The target was a ModE family transcriptional regulator from Faecalibacterium.

Target sequence: MKIQEKSKGSVSVLMTQERPGSTARGPQHVMMKLQIYNTSPHFGKGIVSIMMLVRQGSSLRAACAQMGLSYSKAWRLLKSAEADLGIPLLDTQKGGTKRAGSTLTPQGEELLDRYLAFEKEAREAVFAAFEKHFKADDAFQK

Starting binder sequence: MNLKVYEEKDGGMRFRMYYDKKTDTALLIFRYEDKVLVAILDAKSKNFKEEVKQAFQEFLEMINQ

Predicted complex (target, then binder):
Amino acid sequence: MKIQEKSKGSVSVLMTQERPGSTARGPQHVMMKLQIYNTSPHFGKGIVSIMMLVRQGSSLRAACAQMGLSYSKAWRLLKSAEADLGIPLLDTQKGGTKRAGSTLTPQGEELLDRYLAFEKEAREAVFAAFEKHFKADDAFQK
Amino acid sequence: MNLKVYEEKDGGMRFRMYYDKKTDTALLIFRYEDKVLVAILDAKSKNFKEEVKQAFQEFLEMINQ
């Protein structure tokens, strides 16, 4: 664990930043939502966040608690994504052990890695296109 | 592999950051009472700090509704 990283980026420092008074007009920002799917879109930010927390060592219940999701809703979302993609995402423990620890399946690990790389590339492309088409000339700016 | 993480608490508000070293991805979680905002950001982006601020501003708007 890196102690110096814990001492930086405090919420208080982030909270003291203030946006300038708005004199801008036209589109200033872009937001996107990405989901990947076979027939029904389920696999996106919510499930990806759960999987990241599970990979960090959280149980499914602890991950849900951190995200403010009910356990039953999260379970249903996960099963829907698995059914749609035909890919198991989480391993459940067998053999009567406690159900405290879920782990990602090997296929879930790979899907997560690919999604995160894809999302980074897509985000960069979307932001670049937004700049090109809405910010590069002043048709909608000043 | 690793982890967490950064955590901060201030007046009932909590911020956590998880760092996924394998993909250089940051998972941010802002919480106030029963409201939560989650963001997934590229930790290596030159815009990272601004994206964190944007996520935080979005969260402030959520909790003020």

All structures and outcomes described here were predicted computationally, and none was measured by experiment.

## Design 1

R14Q+D20I+L27F+V36F was predicted to destabilize the complex severely relative to the starting binder, which remained the parent sequence. No reliable binding mode emerged. Binder D20 had formed a salt bridge with target R55, which isoleucine cannot make. Binder L27 had rested against target S49, M52 and L53, and binder V36 against target M67, where phenylalanines may have been too bulky.

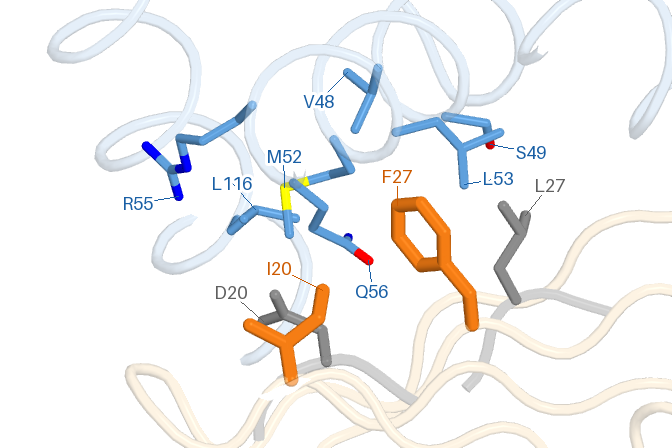
L27F and D20I near target S49, M52, L53 and R55, with old side chains in gray, new ones in orange and target residues in blue. Dashes in these pictures mark polar contacts in a single prediction; the text follows the consensus of the predictions, so the two can differ.

## Design 2

K9E+K22R+V38P+K53R was predicted to stabilize the complex and became the parent sequence. Binder R22 kept the lysine's salt bridge to target D113 and added one to E109, plausibly through its broader charged group. Binder P38 retained the backbone hydrogen bond to target K45 and the contact with M67, and now also leaned against K45. Either could have helped, whereas binder E9 and R53 contributed little contact.

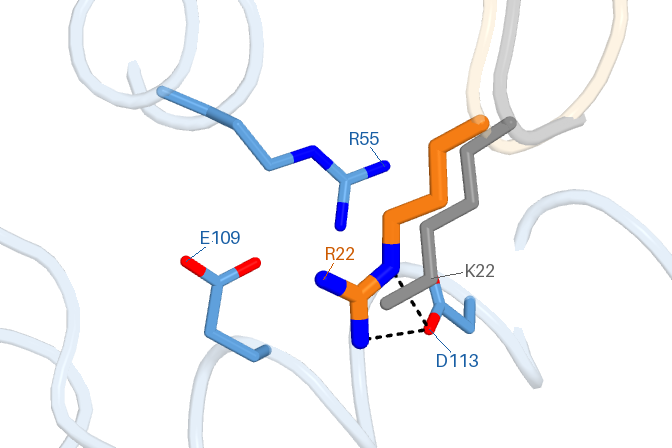
K22R beside target R55, E109 and D113.

## Design 3

R22M+L37M+F56Y+E58A was predicted to destabilize the complex and was discarded. Neutral methionine at binder position 22 stayed against target R55 but gave up the salt bridges to E109 and D113. In a shifted pose, binder Y56 lost the phenylalanine's contact with target M15, and binder A58 only grazed target M31. These losses may have acted together.

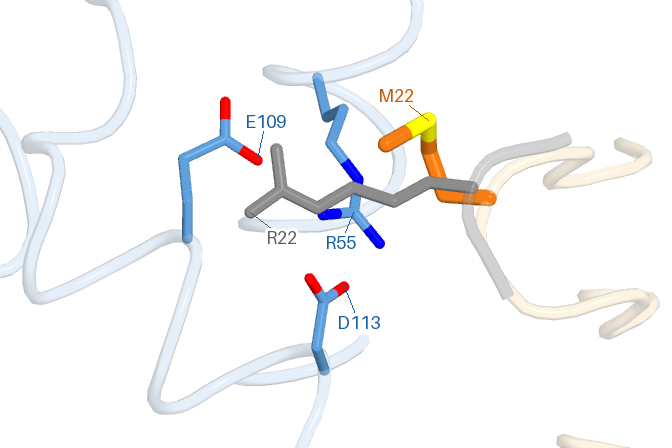
R22M with target R55, E109 and D113.

## Design 4

Y6V+T25F+V36I+A39Q was predicted to destabilize the complex greatly, so the parent sequence stood. Binder T25, on the third strand, had lain against target M52 and L116 and hydrogen-bonded to K120. Phenylalanine still touched L116 and K120 but had no hydroxyl for that bond. Although binder V6 reached target V11, the binder moved, and its P38 and I40 lost their packing against target K45.

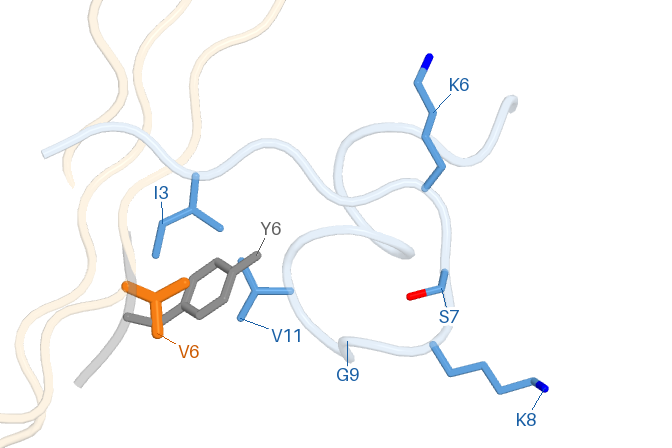
Y6V near target K6 and V11.

## Design 5

E8Q+R14I+Y18K+L27F was predicted to destabilize the complex sharply and was set aside, with no dependable arrangement found. Binder Y18, on the second strand, had covered target L53 and Q56 while hydrogen-bonding to Q66, a dual role that flexible, charged lysine probably fills poorly. Phenylalanine may also have crowded binder position 27. Binder E8 and R14 had made no lasting contacts.

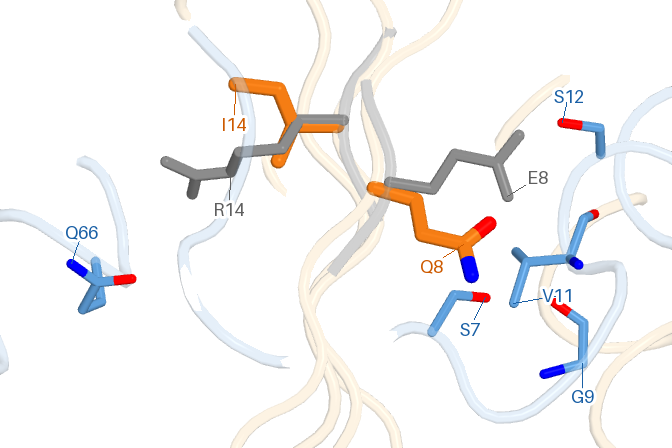
E8Q and R14I near target V11, S12 and Q66, with the variant laid onto the earlier pose.

## Design 6

For D20S+D42F+E51Q+V52T, the prediction was a destabilized complex, and the parent sequence was kept. Binder F42 spread over target L116, E119, K120 and R123, and binder Q51 hydrogen-bonded to target R123. However, the salt bridges from binder D20 to target R55 and from binder D42 to target K120 disappeared. The pose also shifted, breaking the backbone hydrogen bond between binder Y19 and target Q56. The added packing apparently did not compensate.

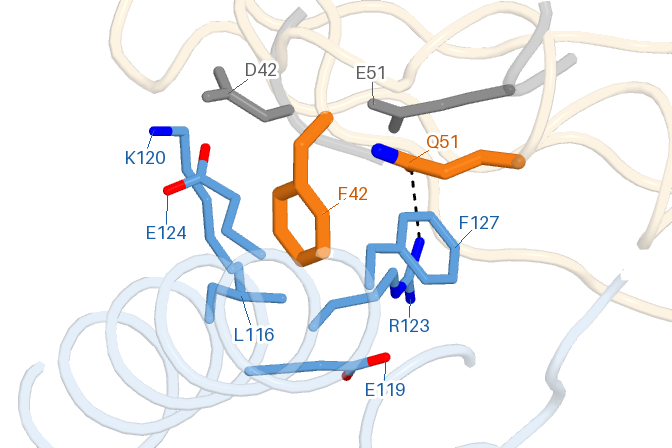
D42F and E51Q beside target L116, E119, K120 and R123.

## Design 7

E8N+R14V+L37F+F56L was predicted to destabilize the complex and was dropped. The pose changed, and leucine at helix position 56 of the binder lacked the aromatic ring's contact with target M15. The other replaced positions made little contact before or after, so the contacts explained the result only partly.

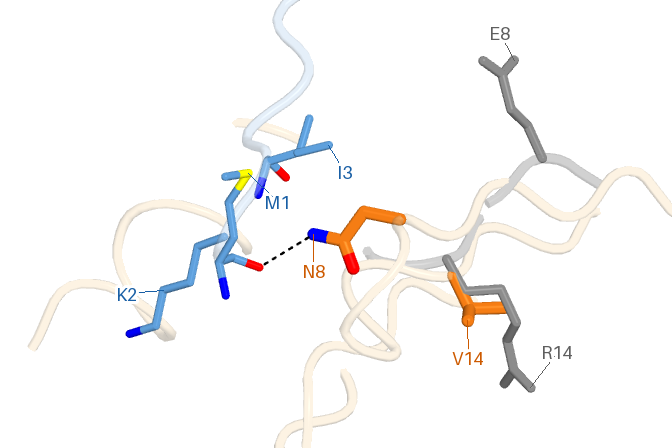
E8N and R14V near target M1, K2 and I3, with the old binder laid onto the new pose.

## Design 8

V36I+D42L was predicted to destabilize the complex substantially and was not retained. The binder could not be placed with confidence. On its fourth strand, V36 had met target M67, and D42 had paired with target K120. Leucine put a hydrophobic group among charged residues, a possible cause, although the conservative valine replacement could not be excluded.

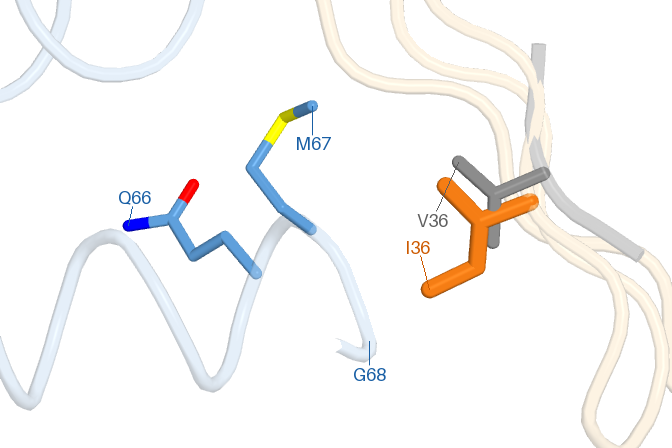
V36I next to target Q66, M67 and G68.

## Design 9

L3G+F56Y was predicted to stabilize the complex and was adopted as the parent sequence. Binder position 3, in a loop, made no persistent contact in either form, and tyrosine met target M15 as phenylalanine had. The pose adjusted, bringing binder I29 against target Q66. Glycine's flexibility may have allowed this, but the contacts gave no clear explanation, and F56Y had also appeared in the unfavorable design 3.

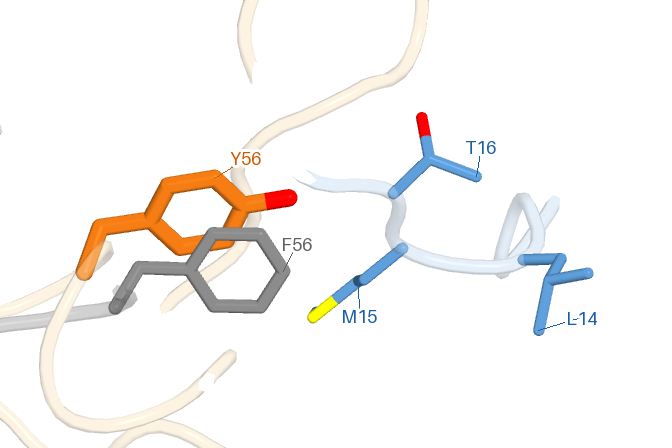
F56Y beside target L14, M15 and T16.

## Design 10

L27G+Y56F+E58I was predicted to destabilize the complex heavily and was rejected, with no credible binding mode. Glycine removed the binder side chain that had covered target S49, M52 and L53, probably leaving a cavity. Binder Y56 and E58 had touched target M15 and M31, respectively, so their replacements may also have mattered.

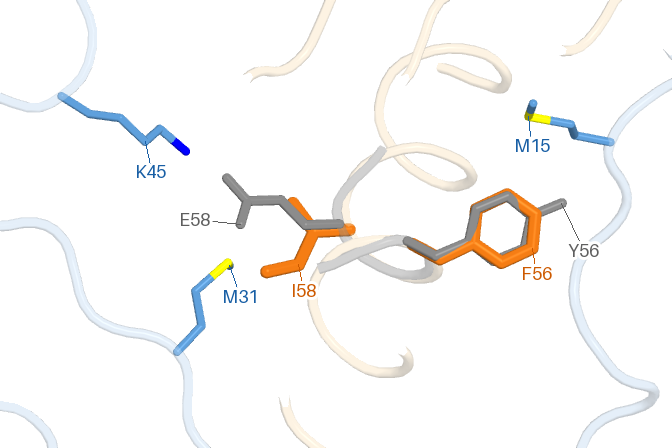
E58I and Y56F near target M15 and M31, with the variant laid onto the earlier pose.

## Design 11

With D24E+V36N+D42W, the complex was predicted to be destabilized, and the parent sequence stayed. Binder N36 still met target M67, but the polar network around target K120 came apart. Binder W42 touched that lysine without the aspartate's salt bridge, and the hydrogen bonds to it from binder positions 23, 24 and 25 vanished. Bulky tryptophan or the longer glutamate may have disturbed the local geometry.

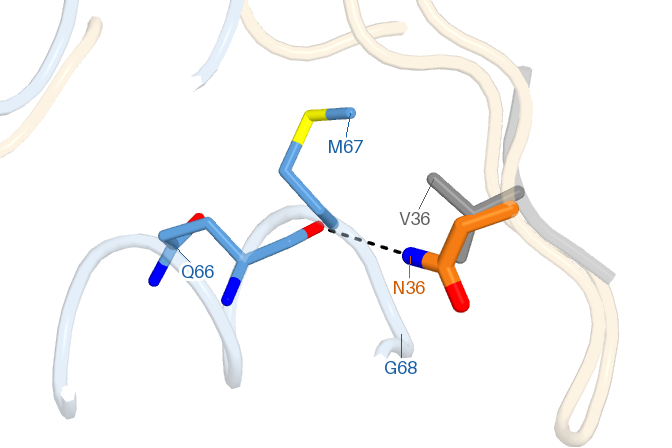
V36N beside target Q66, M67 and G68.

## Design 12

R22W+R53H was predicted to leave the stability of the complex essentially unchanged and was not carried forward. Binder W22 lay against target R55, giving up the salt bridge to D113 but also removing a positive charge close to R55. These effects may have cancelled. Binder H53 only brushed the target, while binder D20 gained contact with target M52 as the pose shifted.

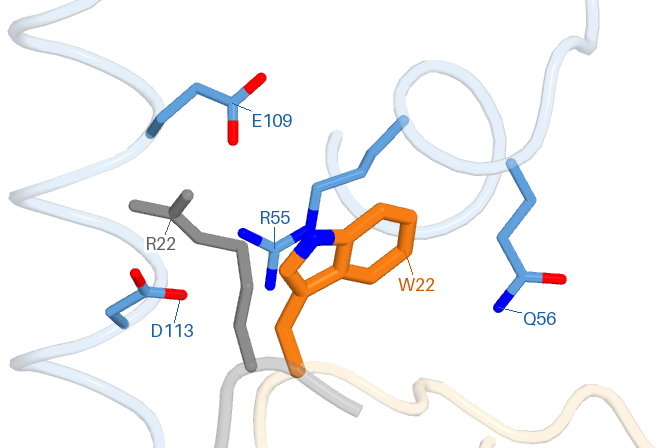
R22W with target R55, Q56, E109 and D113.

## Design 13

R22K+L27M+E50R was predicted to destabilize the complex, leaving the parent sequence in place. Binder K22 kept the salt bridge to target D113, and binder M27 covered the same target residues as leucine. Binder R50 scarcely reached target F127. Subtle changes in fit may have been responsible, since binder T25 lost its hydrogen bond to target K120 and binder I29 left target Q66.

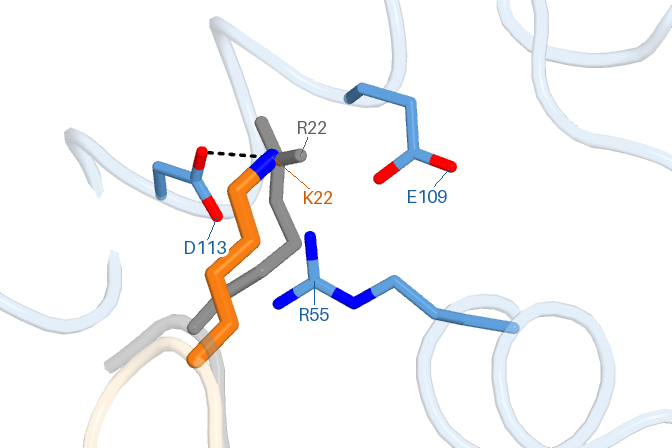
R22K near target R55, E109 and D113.

## Design 14

M1D+E9K+A39S+D42N was predicted to have little effect on the stability of the complex and was not adopted. Binder N42 remained against target K120, losing the salt bridge but also the like-charge encounter with E124, perhaps an even trade. The other new residues made only glancing contacts. In the altered pose, binder R16 took over from binder R31 in hydrogen-bonding to target Q66.

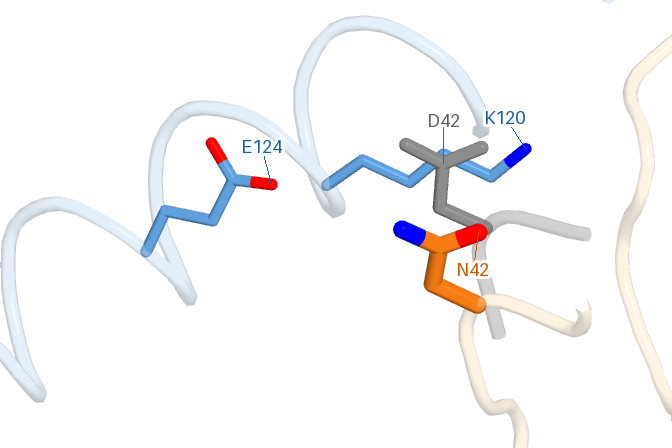
D42N beside target K120 and E124.

## Design 15

D42F+F48Y+E50H+F59L was predicted to destabilize the complex and was discarded. Binder F42 again made broad contact around target K120, and binder H50 met target F127 and hydrogen-bonded to E131. Yet the binder shifted, and its T23 and D24 lost their backbone hydrogen bonds to target K120. As in design 11, a large ring at position 42 may have displaced these partners.

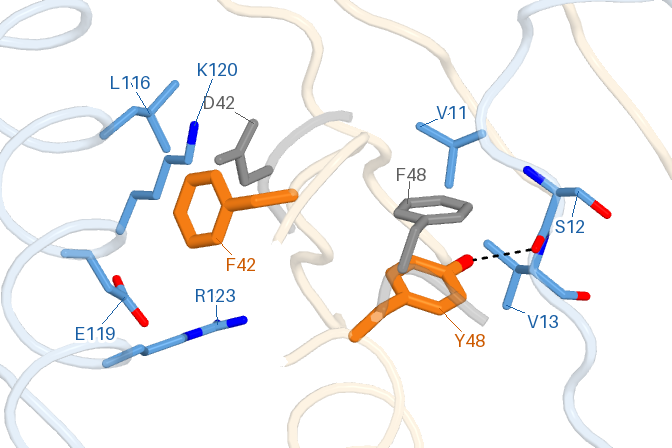
D42F and F48Y with target V13, L116, K120 and R123.

## Design 16

Y6A+N47R+Q54L was predicted to stabilize the complex and became the parent sequence. In a binder loop where asparagine had made no stable contact, R47 formed a salt bridge with target E124 and lay against F127, chemistry well suited to arginine's charge and length. Binder L54 exchanged a hydrogen bond to target H29 for packing, and binder A6 lost the tyrosine's contact with target I3. The shifted pose also gave hydrogen bonds from binder G3 and R16 to target Q56 and Q66, respectively. No replacement was tested alone.

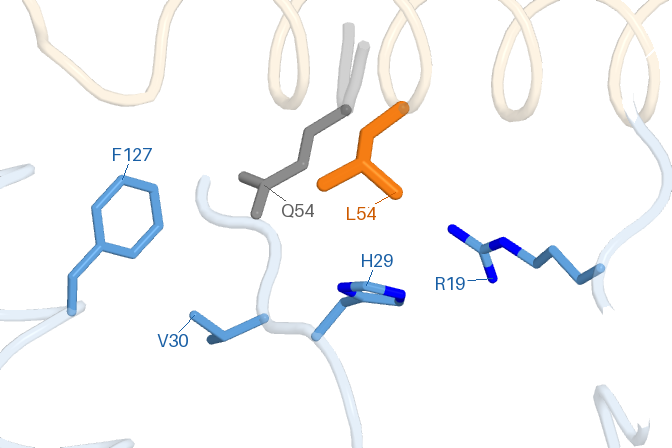
Q54L near target R19, H29 and F127.

## Design 17

F15L+R16F+T23D+L27P was predicted to destabilize the complex severely and was rejected, with no trustworthy pose. Phenylalanine could not reproduce the hydrogen bond from binder R16 to target Q66, and aspartate put a negative charge where binder T23 had touched target D113. Proline probably disrupted the strand that held binder L27 against target M52 and L53.

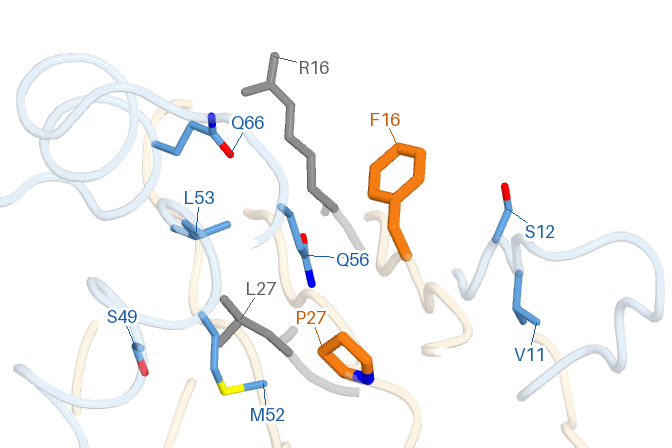
L27P and R16F near target S49, M52, L53 and Q66.

## What the predictions favored

Design 16 was the best overall and was predicted to stabilize the complex greatly relative to the start. It carried L3G+Y6A+K9E+K22R+V38P+N47R+K53R+Q54L+F56Y.

Final binder sequence: MNGKVAEEEDGGMRFRMYYDKRTDTALLIFRYEDKVLPAILDAKSKRFKEEVRLAYQEFLEMINQ

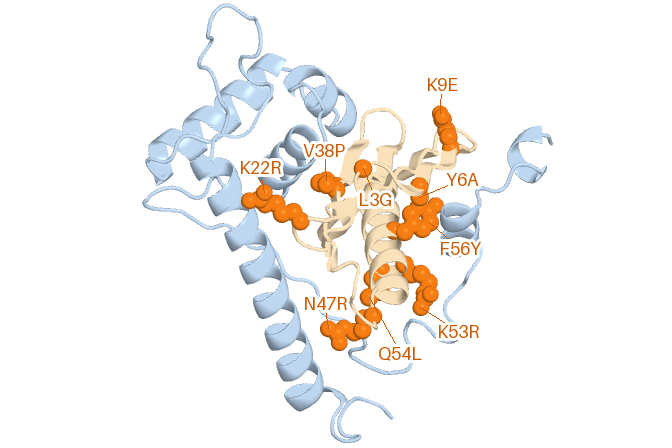
The final complex, with the target in pale blue, the binder in pale orange and side chains differing from the start as orange spheres.

Because replacements came in groups, the preferences at single positions were inferences. The predictions favored a binder sheet lying across the target's helices, with leucine at binder position 27 against target S49, M52 and L53, and tyrosine at 18 bridging target L53 and Q66. Compact nonpolar residues at binder positions 36, 38 and 40 covered target M67, K45 and V48.

Around this core, the predictions favored complementary polar groups: binder R16 with target Q66, binder D20 with target R55, and binder R47 with target E124 and F127. Arginine at binder position 22 suited target D113, although tryptophan appeared tolerable. Target K120 was best served by hydrogen bonds from binder T23, D24 and T25, with a small polar residue, aspartate or asparagine, at 42.

The changes to avoid were large hydrophobic residues at binder position 42, replacements of binder L27, V36 or D20, and extra packing gained at the expense of the hydrogen bonds to target K120.